# Nanobody swaps against the PDZ domain of human PDZ and LIM domain protein 3

The nanobody covered a groove between a strand and a helix of the PDZ domain of human PDZ and LIM domain protein 3. A loop closed one end of this groove, and arginines stood on the strands alongside it.

Target sequence: MPQTVILPGPAPWGFRLSGGIDFNQPLVITRITPGSKAAAANLCPGDVILAIDGFGTESMTHADAQDRIKAAAHQLCLKIDRGE

Starting nanobody: QVQLVESGGGSVQAGGSLRLSCAASGSLSGFVYTAWFRQAPGKGREGVAVIGYGTEYRDAVKGRFTISQDNAKNTLYLQMNSLKPEDTAMYYCAASFESDVDSNDFAPEDYDYWGQGTQVTVSS

Predicted starting complex, target first:
Amino acid sequence: MPQTVILPGPAPWGFRLSGGIDFNQPLVITRITPGSKAAAANLCPGDVILAIDGFGTESMTHADAQDRIKAAAHQLCLKIDRGE
Amino acid sequence: QVQLVESGGGSVQAGGSLRLSCAASGSLSGFVYTAWFRQAPGKGREGVAVIGYGTEYRDAVKGRFTISQDNAKNTLYLQMNSLKPEDTAMYYCAASFESDVDSNDFAPEDYDYWGQGTQVTVSS
């Protein structure tokens, strides 16, 4: 079930990601830094990012996703699918 | 598991050129980052050039070094021109399937796969 996760700004956020349309793979959170904002927000490895601040990810390259995450200032809003 | 093996190092006079190669045992096309790092004696490992969102270079090598990748041959290259004595270091090939959203691409801890290194020595 998709869910919305809000990280309070500013960066650092505390996660790593893989994928993007340039790799023909979904954008997936691969690691969570212990003690980070991502950890406090219960983001988990394996979470698929469906949207970043309201922008759908299905046509984003890896770089597009990074750019939108870097543009987040007061908060970062992620729509995720945990598949479980 | 991908194995990375560097070659092409050697000794050269200042102003000379070398071309480093990094052969991968698996496909390079799946990595979000491929990179060259270097380490001089007594110093930390530092990023030199990265292929990621685009191509990024350490300021000290801009205009002199060119990183490139041949996915058909699973080989990463570093063309080094106008070499200087301060370029003397052990050069390492590195790669990662993921990026850290908070750091730049030059952080060694962001790379999961590493070669053994090839020595470059530039004499004055």

All structures and binding effects described here were computed, and none was observed in an experiment. Residues are numbered sequentially along each chain, without an antibody numbering scheme. Each step made one or more swaps in the working design, the best nanobody up to that point, and was compared with it.

## 1. Glu98Phe and Asp100Val

Both swaps were in CDR3. Glu98 had formed salt bridges with target Arg16 and Arg31 and a hydrogen bond to Thr30, while Asp100 lay against Arg16. The variant ranked far worse and was dropped. The model could not place it reliably on the target. Replacing acids with hydrophobic side chains probably left the arginines poorly matched, though neither swap was tested alone.

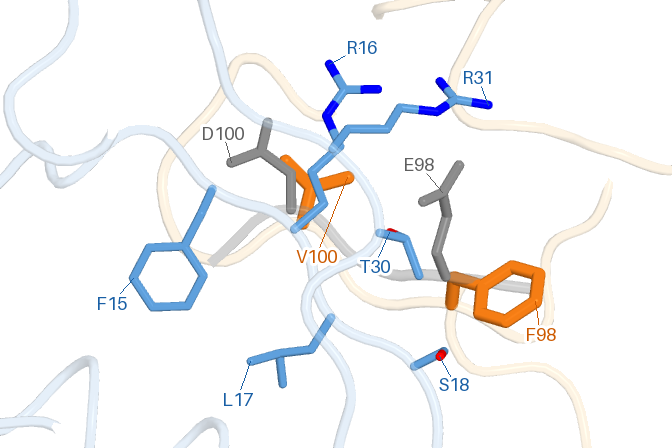
Glu98Phe and Asp100Val near target Arg16, Thr30 and Arg31, with old side chains in gray, new ones in orange and target residues in blue. In every panel, a dashed line is a polar contact in that particular model; the text goes by what most predictions agree on, which may be fewer bonds.

## 2. Phe97Tyr and Asp110Val

In CDR3, Phe97 had grazed target Ser18, and the backbone of Asp110 had hydrogen-bonded to Arg16. Predicted binding improved, and the pair entered the working design. Tyr97 brushed target Leu17 and Ser18, Val110 only skimmed Arg16, and binder Glu109 gained a backbone hydrogen bond to that arginine. The loop may have settled more favorably, but the gain could not be assigned to either swap.

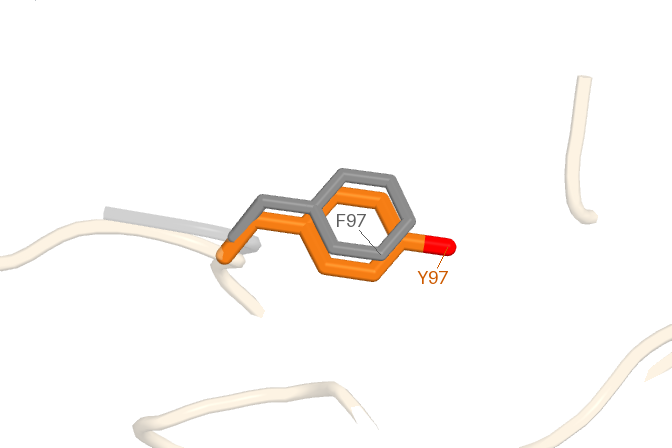
Phe97Tyr, with no target residue near enough to appear.

## 3. Val101Ile

Val101 of CDR3 had nestled among target Trp13, Phe15, Leu17 and Ile69, pairing its backbone with that of Phe15. Predicted binding was essentially unchanged, so valine stayed. Isoleucine kept the backbone pairing and traded contact with Leu17 for Gln66. This hydrophobic pocket apparently tolerated the extra carbon without rewarding it.

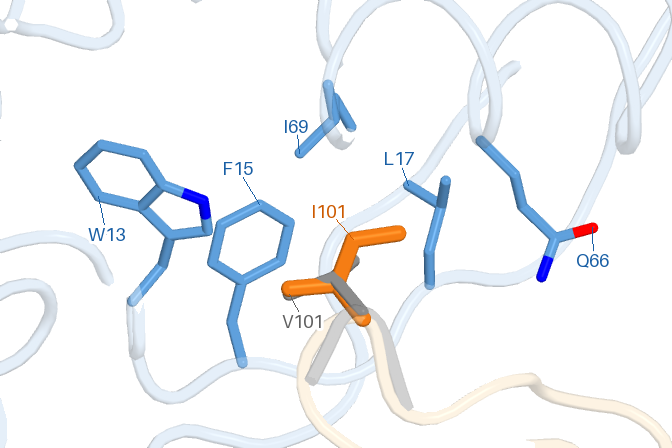
Val101Ile with target Trp13, Phe15, Leu17, Gln66 and Ile69.

## 4. Tyr97Gln and Ser99Lys

Tyr97 had touched the target strand only lightly. Its CDR3 neighbor Ser99 had paired backbones with target Leu17 and rested against His62, hydrogen-bonding to it. By the model, this variant was far less likely to bind, and it was discarded.

Gln97 just reached target Ser18. Lys99 kept the backbone pairing but left His62 for Gln66, bringing its positive charge near target Lys70. Binder Tyr33 also lost its hydrogen bond to Gln66, and Asp100 its salt bridge to Arg16. Crowding and repulsion at position 99 were plausible causes, although Gln97 may have contributed.

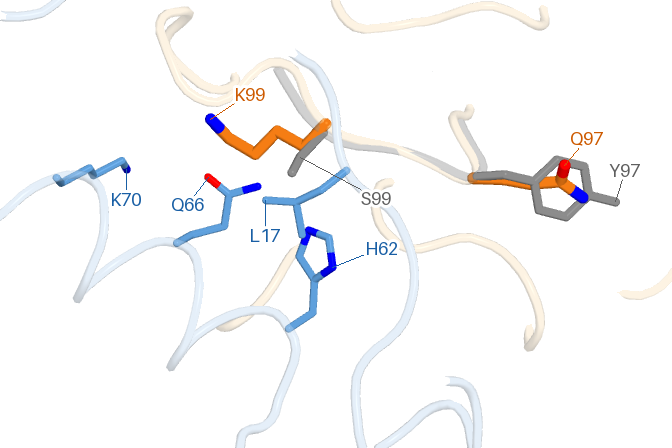
Ser99Lys and Tyr97Gln with target Leu17, His62, Gln66 and Lys70.

## 5. Tyr33His and Asp102Trp

Tyr33 of CDR1 had hydrogen-bonded to Gln66 on the target helix. Asp102 of CDR3 had sat against target Pro12 and Trp13, hydrogen-bonding to the backbone of Trp13 and Gly14. The pair ranked far worse and was not kept. No dependable binding arrangement emerged. Tryptophan cannot accept backbone hydrogen bonds as a carboxylate does, and histidine has less reach than tyrosine, so either could have mattered.

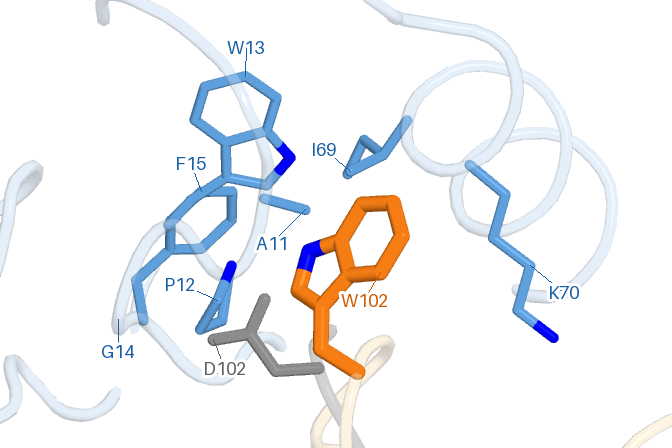
Asp102Trp beside target Pro12, Trp13, Gly14 and Phe15.

## 6. Ser99Ile

Ser99 had joined the two sides of the groove, its backbone bonded to target Leu17 and its side chain beside His62. The swap was predicted to destabilize the complex, and serine remained. Isoleucine preserved the backbone pairing and pressed against Leu17, His62 and Gln66, but lost the hydrogen bond to His62. Added hydrophobic contact seemed a poor substitute for a small polar group.

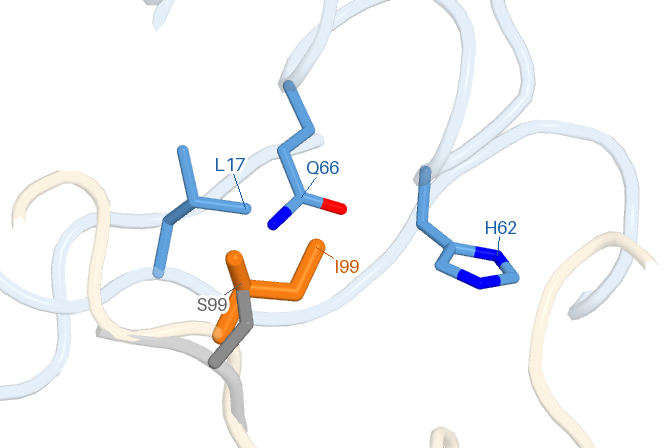
Ser99Ile with target Leu17, His62 and Gln66.

## 7. Tyr33Asp

The hydrogen bond from Tyr33 to target Gln66 had linked CDR1 to the helix. With aspartate, predicted binding was reduced, and the swap was rejected. Asp33 made no lasting contact, probably because it was too short. Binder Tyr53 also moved from target Ala63 to Gln66, suggesting a shift along the helix.

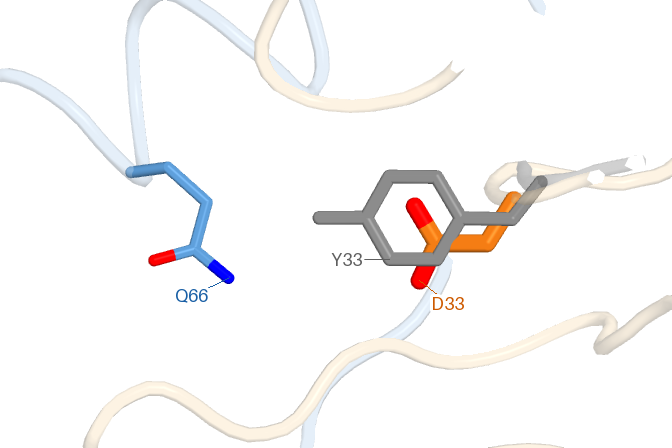
Tyr33Asp with target Gln66.

## 8. Val110Phe

Val110 had made only glancing contact with target Arg16. The phenylalanine variant ranked worse and was set aside. Its ring lay against Arg16, but binder Glu109 lost its backbone hydrogen bond there, and Tyr53 shifted from target Ala63 to Gln66 and Lys70. The bulk may have disturbed how the nanobody sat.

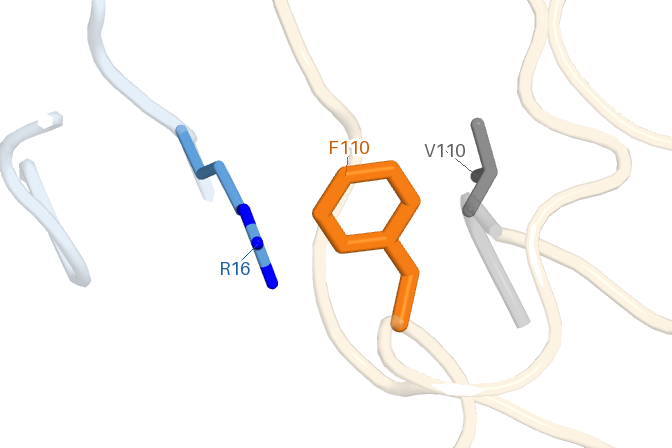
Val110Phe with target Arg16.

## 9. Phe31Tyr

Phe31 of CDR1 had brushed target Phe23. Adding a hydroxyl made the nanobody less likely to bind, by the model, so phenylalanine stayed. Tyrosine made the same faint contact, which left the loss unexplained.

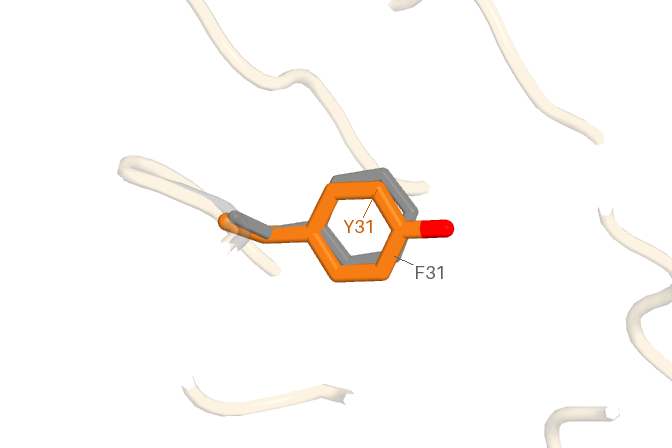
Phe31Tyr, with no target residue within drawing range.

## 10. Ser99Thr and Val101Ile

Ser99 had bonded to target Leu17 and His62, and Val101 had occupied the hydrophobic pocket. Together the swaps were predicted to destabilize the complex greatly, and neither was kept. Thr99 retained serine's bonds and added contact and a hydrogen bond with target Gln66, which Ile101 also touched in place of Leu17.

Since Val101Ile alone had been neutral, the cost pointed to threonine or to the combination. The contacts showed no clear defect, but two extra methyl groups near Gln66 may have crowded the groove.

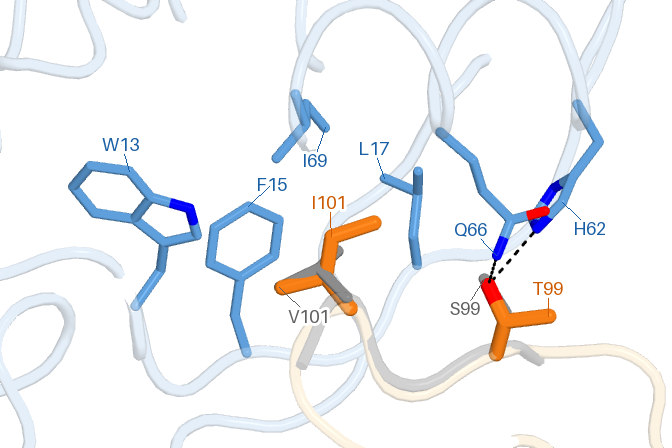
Ser99Thr and Val101Ile with target Trp13, Phe15, Leu17, His62, Gln66 and Ile69.

## 11. Asp112Trp

Asp112 of CDR3 had formed salt bridges with target Arg16 and Arg31. Predicted binding fell, and aspartate was retained. Tryptophan leaned on Arg31, but that contact apparently could not repay the lost charge pairing.

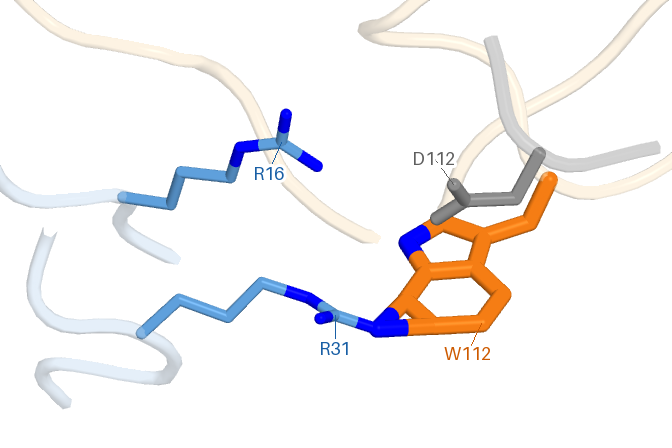
Asp112Trp with target Arg16 and Arg31.

## 12. Tyr33Asp and Asp112Gly

Tyr33 had reached target Gln66, while Asp112 had engaged the arginines. This combination ranked worse and was not carried forward. Neither new residue held on to the target, and binder Glu98 lost its close contact with Arg31. Tyr33Asp had already been unfavorable alone, so the separate cost of glycine remained uncertain.

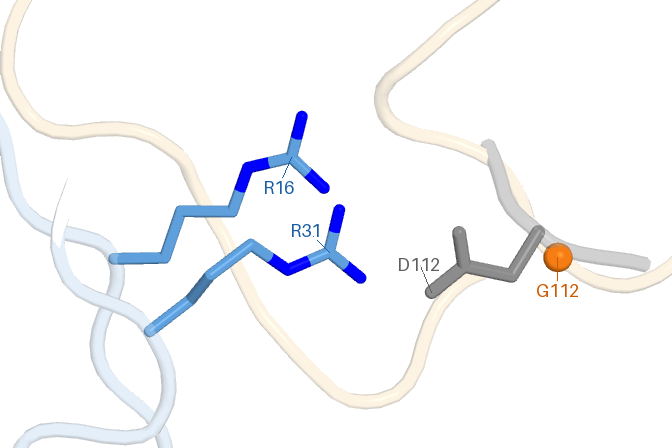
Asp112Gly with target Arg16 and Arg31.

## 13. Val110Tyr

Val110 had sat at the fringe of target Arg16. The model judged the tyrosine variant less likely to bind, leaving valine in place. Like phenylalanine, tyrosine rested on Arg16 while binder Glu109 lost its backbone hydrogen bond to it. The repeated pattern suggested that a ring here interfered with that bond.

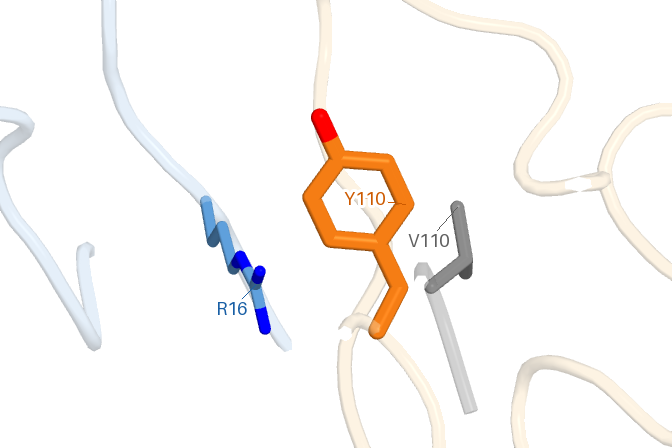
Val110Tyr with target Arg16.

## 14. Tyr53His

Tyr53 of CDR2 had lain against Ala63 on the target helix and hydrogen-bonded to Asp67. The swap was predicted to stabilize the complex, and it joined the working design. Histidine kept the Ala63 contact but gave up the hydrogen bond. The contacts did not explain the gain, though a smaller ring may have fitted the helix more easily.

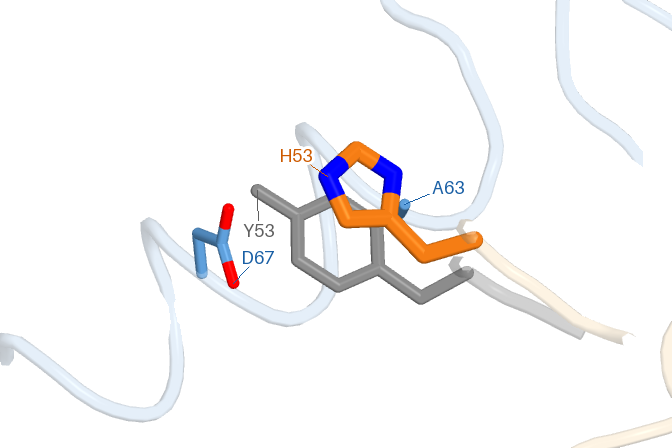
Tyr53His with target Ala63 and Asp67.

## 15. Gly30Trp and His53Val

Gly30 of CDR1 had grazed target Phe23, and His53 had covered Ala63. Predicted binding was reduced, so both swaps were dropped. Trp30 only brushed target Phe23 and Gln25, while Val53 still met Ala63. The cost may have come from losing either glycine's flexibility or the histidine ring; the contacts did not settle it.

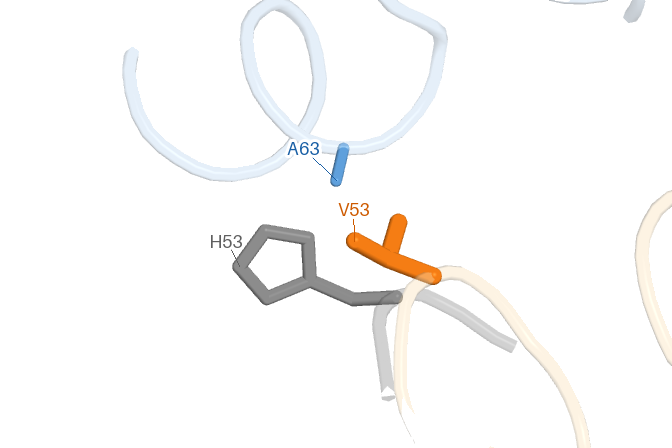
His53Val with target Ala63.

## 16. Asp105Pro

Asp105 lay in CDR3 without any persistent target contact. The proline variant ranked better and became the working design. Proline did not engage the target either, so any benefit was presumably indirect. Its ring restricts the backbone and may have steadied the loop in its bound shape.

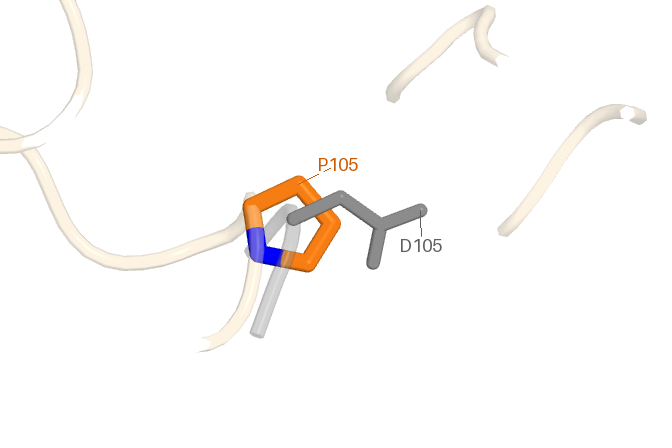
Asp105Pro, with no target residue close enough to show.

## 17. Thr34Ile

Thr34 of CDR1 had made no regular contact with the target. Predicted binding stayed about the same, and threonine was kept. Isoleucine also stayed clear of the target, consistent with a minor role in the interface.

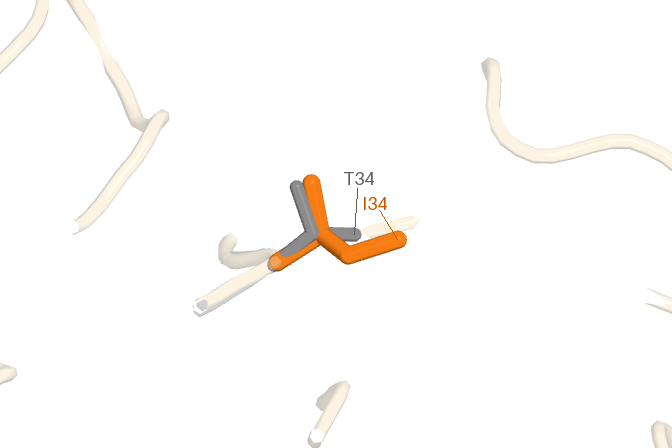
Thr34Ile, with no target residue near enough to be drawn.

## 18. Asp102Gly and Asp112Glu

Asp102 had gripped the target backbone at Trp13 and Gly14, and Asp112 had bridged Arg16 and Arg31. The pair ranked far worse and was discarded. Gly102 lost the loop contacts and merely brushed target Lys70, while Glu112 kept only the Arg31 salt bridge.

Binder Val101 also lost its Trp13 contact and its backbone pairing with Phe15, and Asp100 lost its salt bridge to Arg16. Removing Asp102 may have loosened this whole stretch, although the two swaps were not separated.

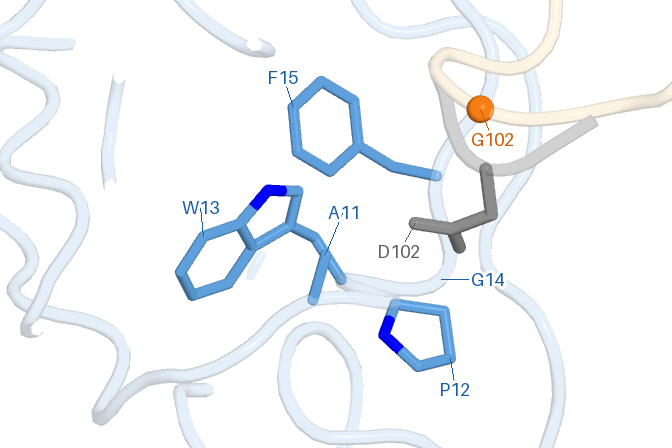
Asp102Gly beside target Pro12, Trp13, Gly14 and Phe15.

## The final design and what the target wants

The best design overall carried Tyr53His, Phe97Tyr, Asp105Pro and Asp110Val. It ranked far better than the start, and its interface was predicted with confidence.

Final nanobody: QVQLVESGGGSVQAGGSLRLSCAASGSLSGFVYTAWFRQAPGKGREGVAVIGHGTEYRDAVKGRFTISQDNAKNTLYLQMNSLKPEDTAMYYCAASYESDVDSNPFAPEVYDYWGQGTQVTVSS

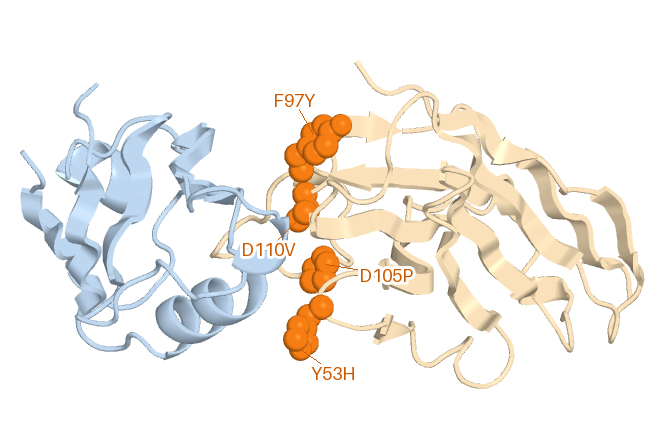
The final complex, with the target in pale blue, the nanobody in pale orange and side chains that differ from the start as orange spheres.

The predictions favored a CDR3 that paired its backbone with target Phe15 and Leu17. Along that stretch they preferred a small serine at binder position 99, next to target His62 and Gln66, and a compact hydrophobic residue at 101, where valine and isoleucine served about equally. Aspartate at 102 bonded to the target's Trp13–Gly14 backbone. Binder Glu98, Asp100 and Asp112 met target Arg16, with Asp112 also reaching Arg31, although the evidence for positions 98, 100 and 102 came only from paired swaps.

Around this core, binder Val32 rested against target Phe23 and His62, and the model favored Tyr33 reaching Gln66, histidine at 53 over Ala63, and proline at 105. The predictions argued against anything larger than serine at 99, aromatic rings at 110, tyrosine at 31, aspartate at 33, and removing the acids that faced the arginines or the target loop.